# Substitutions in a minibinder against a type III restriction enzyme

The target is a type III restriction enzyme from Pseudomonadota, or possibly one domain of it.

Target sequence: MIKNTIISLIASETGSDRAKFSWFKPAKGQFQIYYKLGTEQPEYVPDFVAETDSAIFMVETKARTDINTQEVQAKAAAAARWCKHASNHAATVGIKPWRYLLVSHDEITESKQLIDFIRFEVK

Starting binder sequence: QKTPLERIEEIVREGREETIRRAENGEQRYGSSDEPRKTLRRFLPLNFLMAEALYIYLLERLEAQ

Predicted structure:
């Protein structure tokens, strides 16, 4: 499963058999990320969130043909702003940052490592 | 009547508590590197980090108004 594969790859960054890793599938209301769609401001709910020792990743996966659509980009921009605000605060109190990744399905293979996905970060 | 700050604090607290309730009841999909009982213990710190981030985000939105 693509989401299980990328979750496992992110977790492998910890590099220790005692490394701690957690993930969850967000529900509406947990992040309250809203993006503009015409006259409406619907809520964006990320595909999943994964915590590693170095960062908390908010991740969306999409088909390659959908990545550049207006709506996917609007969601990504709103999520990146959310992560930026959260990370700015986290830095002031010494807590790990939040990072948003928008990853195409065709990039997710079992040969990949977390470093192969960092380039898909949206800032 | 609650102040805007009191409403933000309530939203964040209620959201955090609801997420814990959902996790305990099997209504929240989550996982970790630990066995199932320890998985909830691993998830709780992440839930608190999420609640803190949401609080800051809502405060900044309030201040922008």
């Amino acid at each position: 499963m693509i989401k299980n594969t990328i979750i496992s790859l992110i977790a492998s960054e910890t590099g220790s058999d005692r490394a701690k890793f957690s993930w969850f599938k967000p529900a509406k209301g947990q992040f309250q990320i809203y993006y503009k769609l015409g006259t409406e401001q619907p809520e964006y709910v990320p595909d999943f969130v994964a915590e590693t020792d170095s960062a908390i990743f908010m991740v969306e996966t999409k088909a390659r043909t959908d990545i550049n659509t207006q709506e996917v980009q609007a969601k990504a921009a709103a999520a990146a702003r959310w992560c930026k605000h959260a990370s700015n605060h986290a830095a002031t109190v010494g807590i790990k940052p939040w990072r948003y990744l928008l990853v195409s399905h065709d990039e997710i293979t079992e040969s990949k490592q977390l470093i192969d996905f960092i380039r898909f970060e949206v800032k | 009547q609650k102040t805007p700050l009191e409403r933000i604090e309530e939203i964040v607290r209620e959201g955090r508590e609801e997420t814990i309730r959902r996790a305990e009841n099997g209504e929240q999909r989550y996982g970790s590197s630990d066995e199932p009982r320890k998985t909830l213990r691993r998830f709780l710190p992440l839930n608190f980090l999420m609640a803190e981030a949401l609080y800051i985000y809502l405060l900044e939105r309030l201040e922008a108004q």

All structures and binding outcomes described here are computed, not measured.

Trial 1. Binder substitutions S32A and A53R together rank lower than the starting design, which serves as the reference. Originally, binder S32 lies against target S22, and binder A53 fits against target W82 and W98. The variant has no reliable modelled pose. Arginine may be too large for the space beside the tryptophans, but the two effects are not separated.

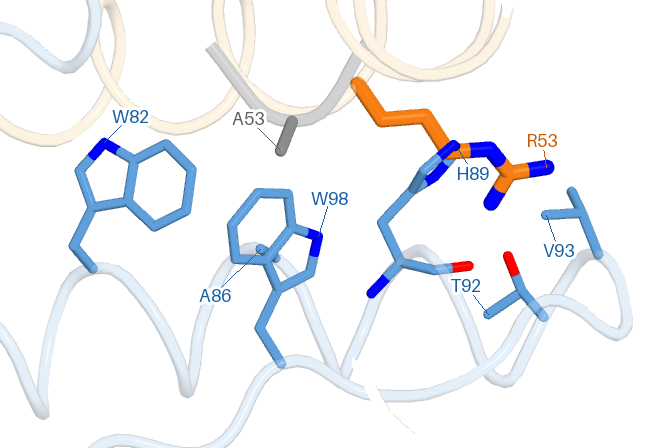
A53R overlaid on the earlier design's pose near target W82 and W98, with the old side chain gray, the new one orange and target residues blue. The close-ups each come from a single predicted structure, whose polar contacts are dashed; some don't hold up in repeat predictions, and the text doesn't count them.

Trial 2. With N47A and R61E, the design ranks far higher. Binder R61 only grazes target Q32 and Y34, whereas E61 forms a salt bridge with target R81. Binder position 47 has no stable contact in either form. Charge pairing is a plausible explanation, although N47A may contribute. Both substitutions enter the reference.

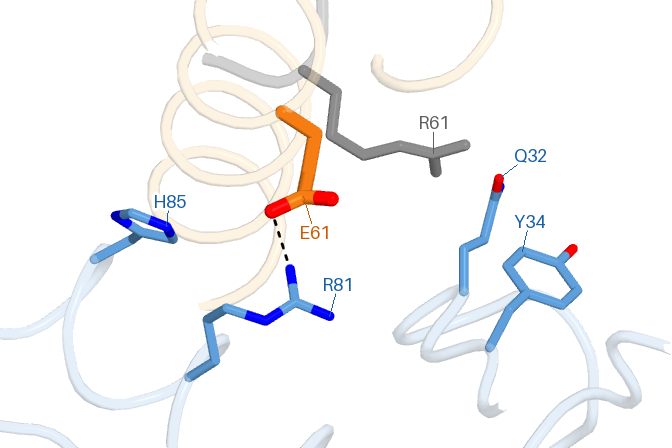
R61E with target Q32, Y34, R81 and H85.

Trial 3. Y30D makes the design far less likely to bind, by the model. Y30, on the binder's strand, rests against target F24, and the aspartate variant cannot be placed with confidence. A short, charged side chain is probably a poor partner for this aromatic surface.

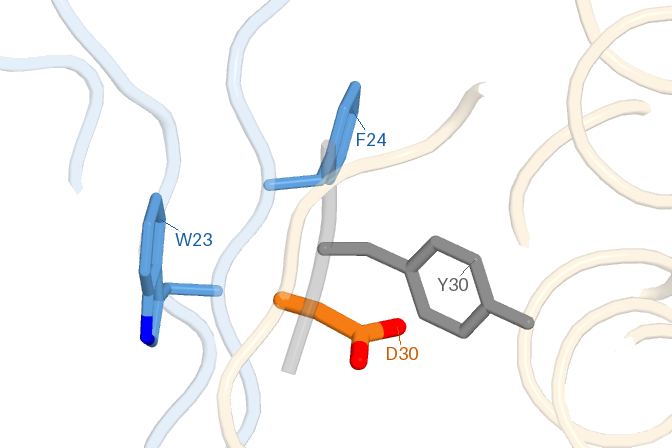
Y30D with target W23 and F24.

Trial 4. The pair Y30F and L46W ranks far lower. In the reference, both binder residues touch target F24, and L46 also meets target E51 and I56. No dependable pose emerges for the variant. Since phenylalanine preserves the ring, crowding by tryptophan is the likelier cause, though loss of the tyrosine hydroxyl may matter.

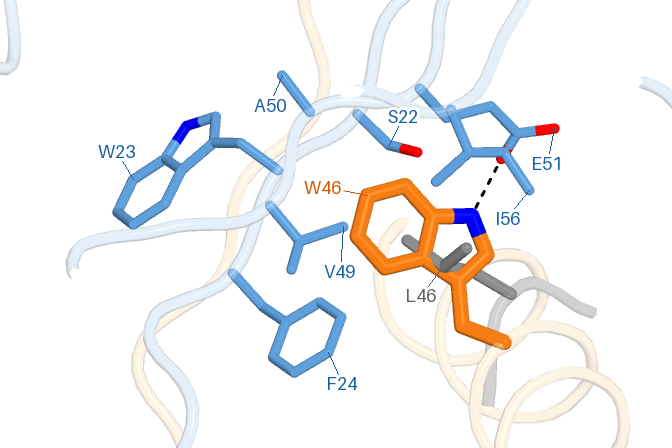
L46W with target F24, V49, E51 and I56.

Trial 5. L54Q ranks far higher and is carried into the reference. The leucine, on the binder's second helix, simply leans on target Q32. Glutamine forms hydrogen bonds to that residue's backbone and to target W82, suggesting that it satisfies polar groups that leucine cannot. On the binder's first helix, E18 and R22 also gain contact with target Q30.

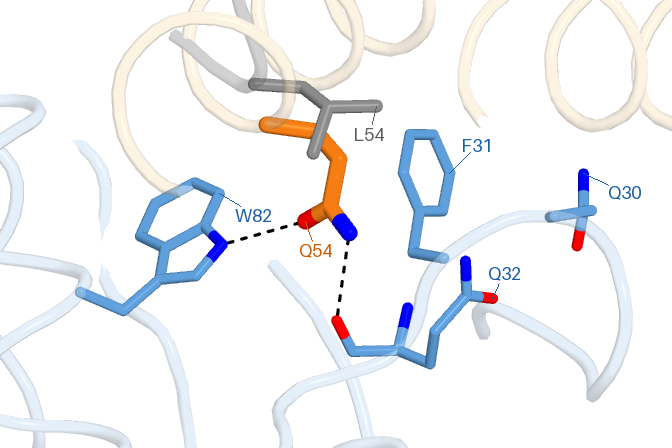
L54Q with target Q30, F31, Q32 and W82.

Trial 6. By the model, binding is far less likely with A53K. The binder's alanine sits against target W82 and W98, while the lysine variant has no well-defined placement. Together with trial 1, this suggests that the site cannot accommodate a long, positively charged side chain.

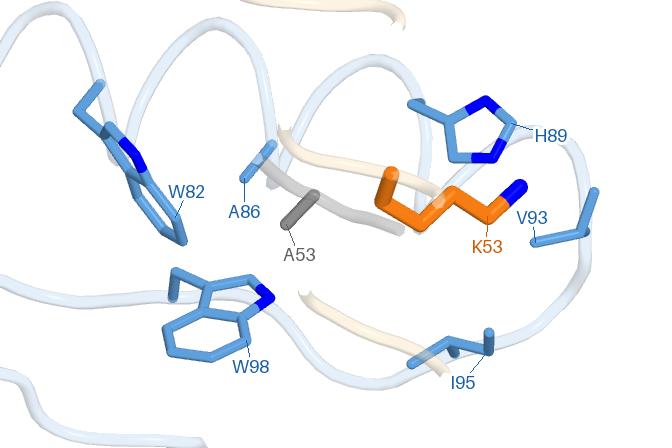
A53K overlaid on the earlier design's pose near target W82, A86 and W98.

Trial 7. S33N with Q54N leaves the ranking about the same, and neither is retained. Binder N33 preserves serine's hydrogen bonds to the backbone of target A19 and F21. Binder N54 keeps the bond to target W82, loses that to target Q32 and touches target F31. The shorter amide appears to do much of glutamine's job.

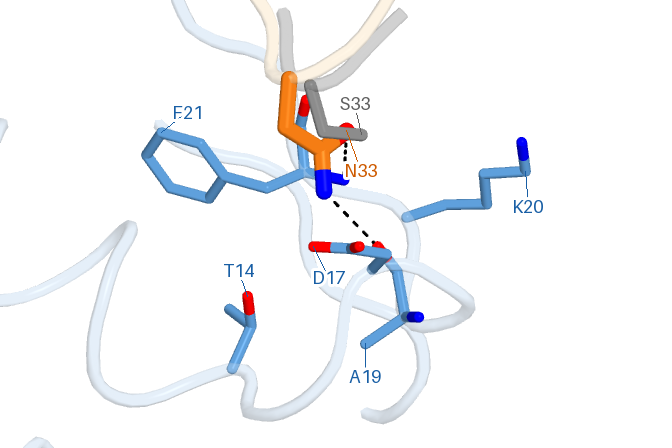
S33N with target A19, K20 and F21.

Trial 8. A51L ranks about level with the reference, which stays unchanged. Binder A51 only brushes target F31, and leucine is similarly marginal against target Q30. This position seems to lie at the rim of the interface, with room for a larger side chain.

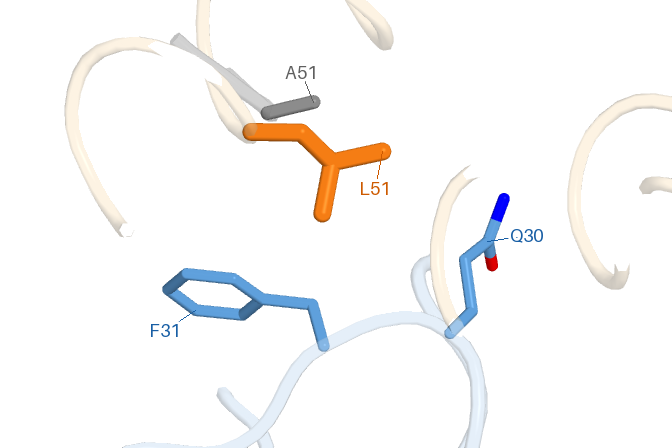
A51L with target Q30 and F31.

Trial 9. A variant carrying R29I and L49F ranks far lower. Binder I29 keeps the backbone pairing with target K25 but loses arginine's packing there and its hydrogen bond to target N4. Binder F49 gives up target I56, keeps I95 and adds A86, H89, A90 and W98. Meanwhile, binder L46 loses target V49 and E51. Either the lost arginine contacts or displacement by the new ring could be responsible.

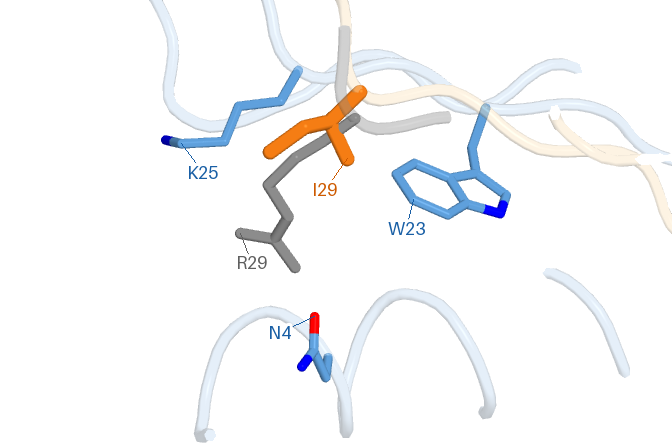
R29I with target N4, W23 and K25.

Trial 10. S33D and A51I produce no appreciable change in rank and are not kept. Binder D33 still forms hydrogen bonds to target F21 but lacks serine's bond to target A19. Binder position 51 exchanges a faint contact with target F31 for one with target Q30. Both positions appear tolerant.

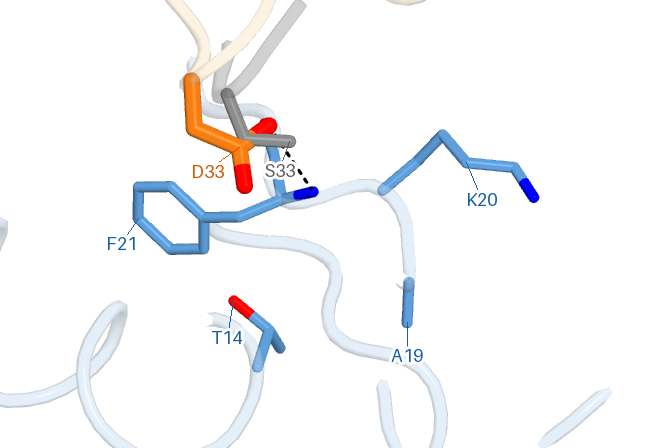
S33D with target T14, A19, K20 and F21.

Trial 11. Combining Q28L and F43L makes binding far less likely, by the model. In the reference, binder Q28 forms hydrogen bonds to target Q30 and the backbone of target K25, while binder F43 contacts target F24. The variant's placement is uncertain. Leucine supplies neither side-chain hydrogen bonds nor an aromatic ring, so both substitutions could contribute.

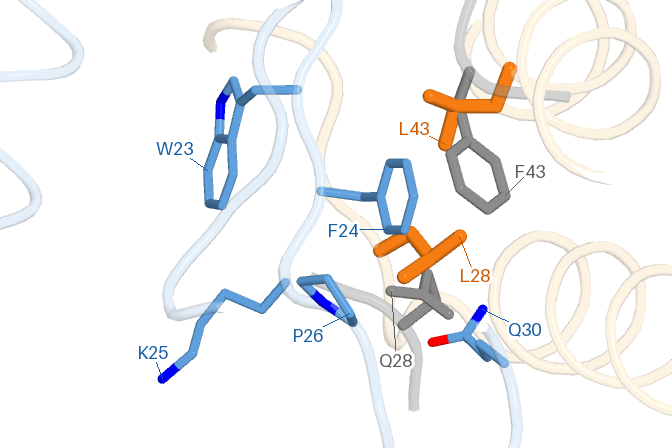
Q28L and F43L with target F24, K25 and Q30.

Trial 12. E14Q with M50Y ranks far lower. Binder position 14 hardly reaches target G29 in either form. Binder M50 nestles among target F24, F31, V49, W82 and W98, and tyrosine keeps these neighbors while adding target M58. A rigid ring with a polar hydroxyl may suit this hydrophobic pocket poorly, although M50Y is not tested alone.

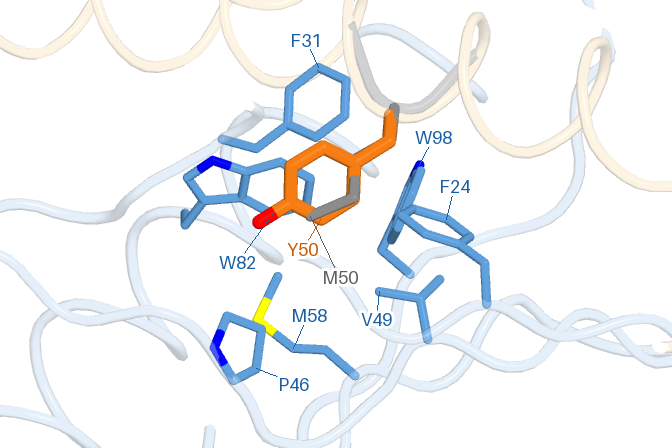
M50Y with target F24, F31, V49, M58, W82 and W98.

Trial 13. The design ranks far lower with S32W and Q54F. Beforehand, binder S32 touches target S22, and binder Q54 forms hydrogen bonds to target Q32 and W82. Afterwards, no trustworthy pose is obtained. Phenylalanine cannot make those bonds, and tryptophan may crowd the strand, but their shares in the result are unknown.

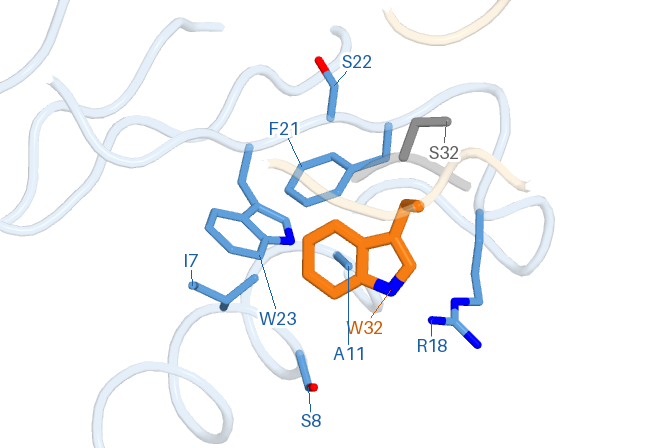
S32W with target F21, S22 and W23.

Trial 14. F43L alone ranks lower. Leucine still touches target F24, but binder A47 loses its contact with that ring, and binder L49 loses target I56. An aromatic side chain may seat the helix better. The larger drop in trial 11 suggests that Q28L carries an additional cost.

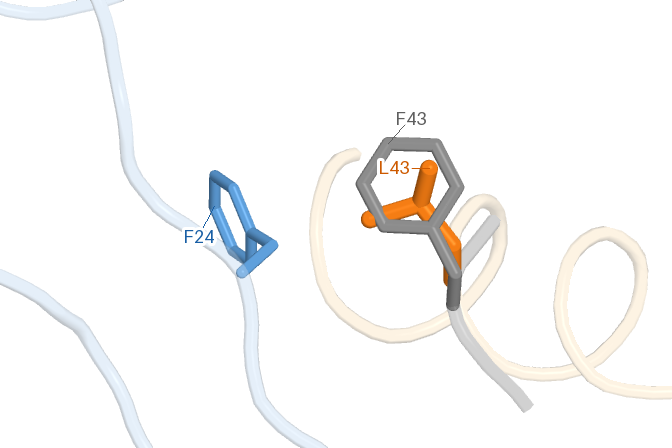
F43L with target F24.

Trial 15. With S33N and M50F, the design is less likely to bind, by the model. Binder N33 retains the hydrogen bonds to target A19 and F21. Binder F50 keeps methionine's neighbors and adds target M58, while binder A47 and L49 lose target F24 and I56, respectively. Because S33N appears tolerated in trial 7, the ring is the more probable cause.

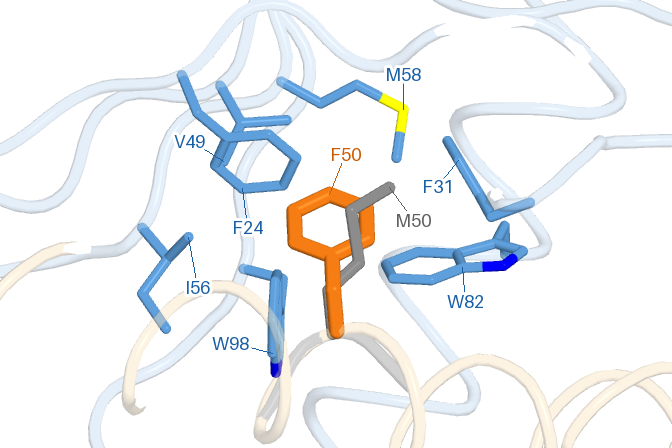
M50F with target F24, F31, I56, M58, W82 and W98.

Trial 16. S32Y paired with M50F ranks lower. Binder Y32 touches target S22 as serine does, and binder F50 meets the same residues as methionine, so their direct contacts do not explain the result. Binder A47 and L49 again lose contacts. Every variant with a ring at position 50 ranks lower, suggesting that flexible methionine fits better.

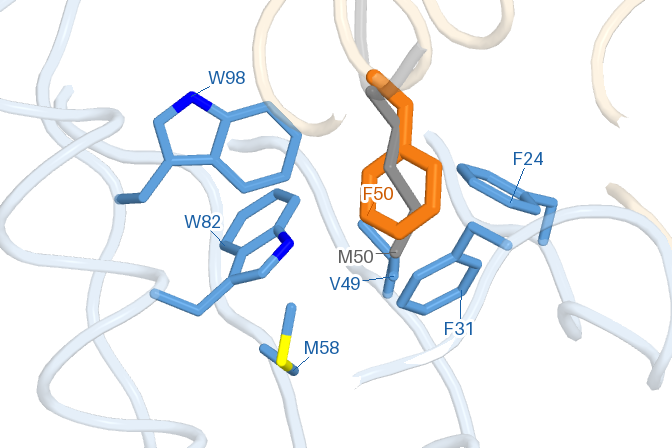
M50F with target F24, F31, V49, W82 and W98.

Trial 17. P45R with A51L ranks higher and becomes the reference. Binder P45 has no persistent target contact, whereas arginine forms a salt bridge with target E51. Binder L51 only skims target Q30. Since A51L alone is neutral in trial 8, the gain probably comes from P45R, through charge pairing and perhaps the removal of proline from a helix.

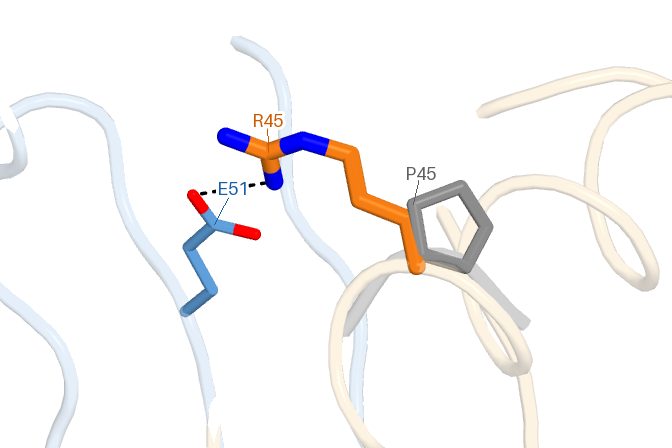
P45R with target E51.

The best design carries P45R, N47A, A51L, L54Q and R61E. It ranks far higher than the start, and its interface is predicted with confidence.

Final binder sequence: QKTPLERIEEIVREGREETIRRAENGEQRYGSSDEPRKTLRRFLRLAFLMLEAQYIYLLEELEAQ

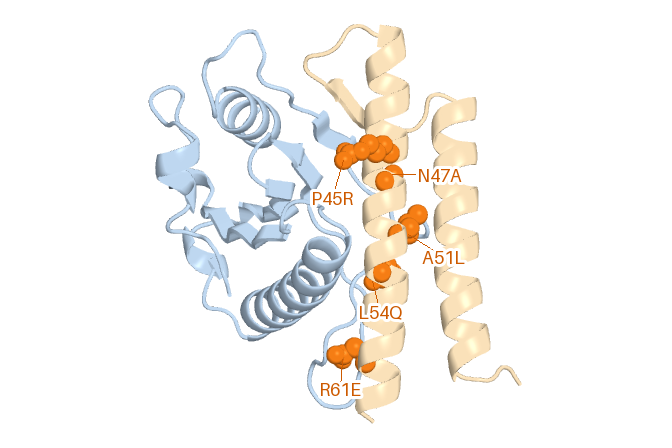
The whole final complex, with the target pale blue, the binder pale orange and side chains that differ from the start as orange spheres.

Against this target, the predictions favor a binder whose residues 29, 31 and 33 pair through their backbones with target K25, W23 and F21, alongside a helix covering the hydrophobic surface from target F24 to W82 and W98. In the binder, they favor aromatic residues at 30 and 43 against target F24, leucine at 46, flexible methionine at 50 and small alanine at 53. The preferences at 46 and 50 rest on paired substitutions.

Around this core, the favored binder residues are polar: glutamine at 28, an amide at 54 for target W82, and arginine at 45 for target E51. Binder E61 near target R81 may also help, although its salt bridge is absent from the final model. Binder positions 33 and 51 appear to accept several side chains.

The predictions disfavor aspartate at binder position 30, leucine at 43 and long cationic residues at 53, and probably also aromatic rings at 46 and 50 and the loss of hydrogen bonding at 28 and 54. A bulkier side chain that touches more of the target does not necessarily improve predicted binding.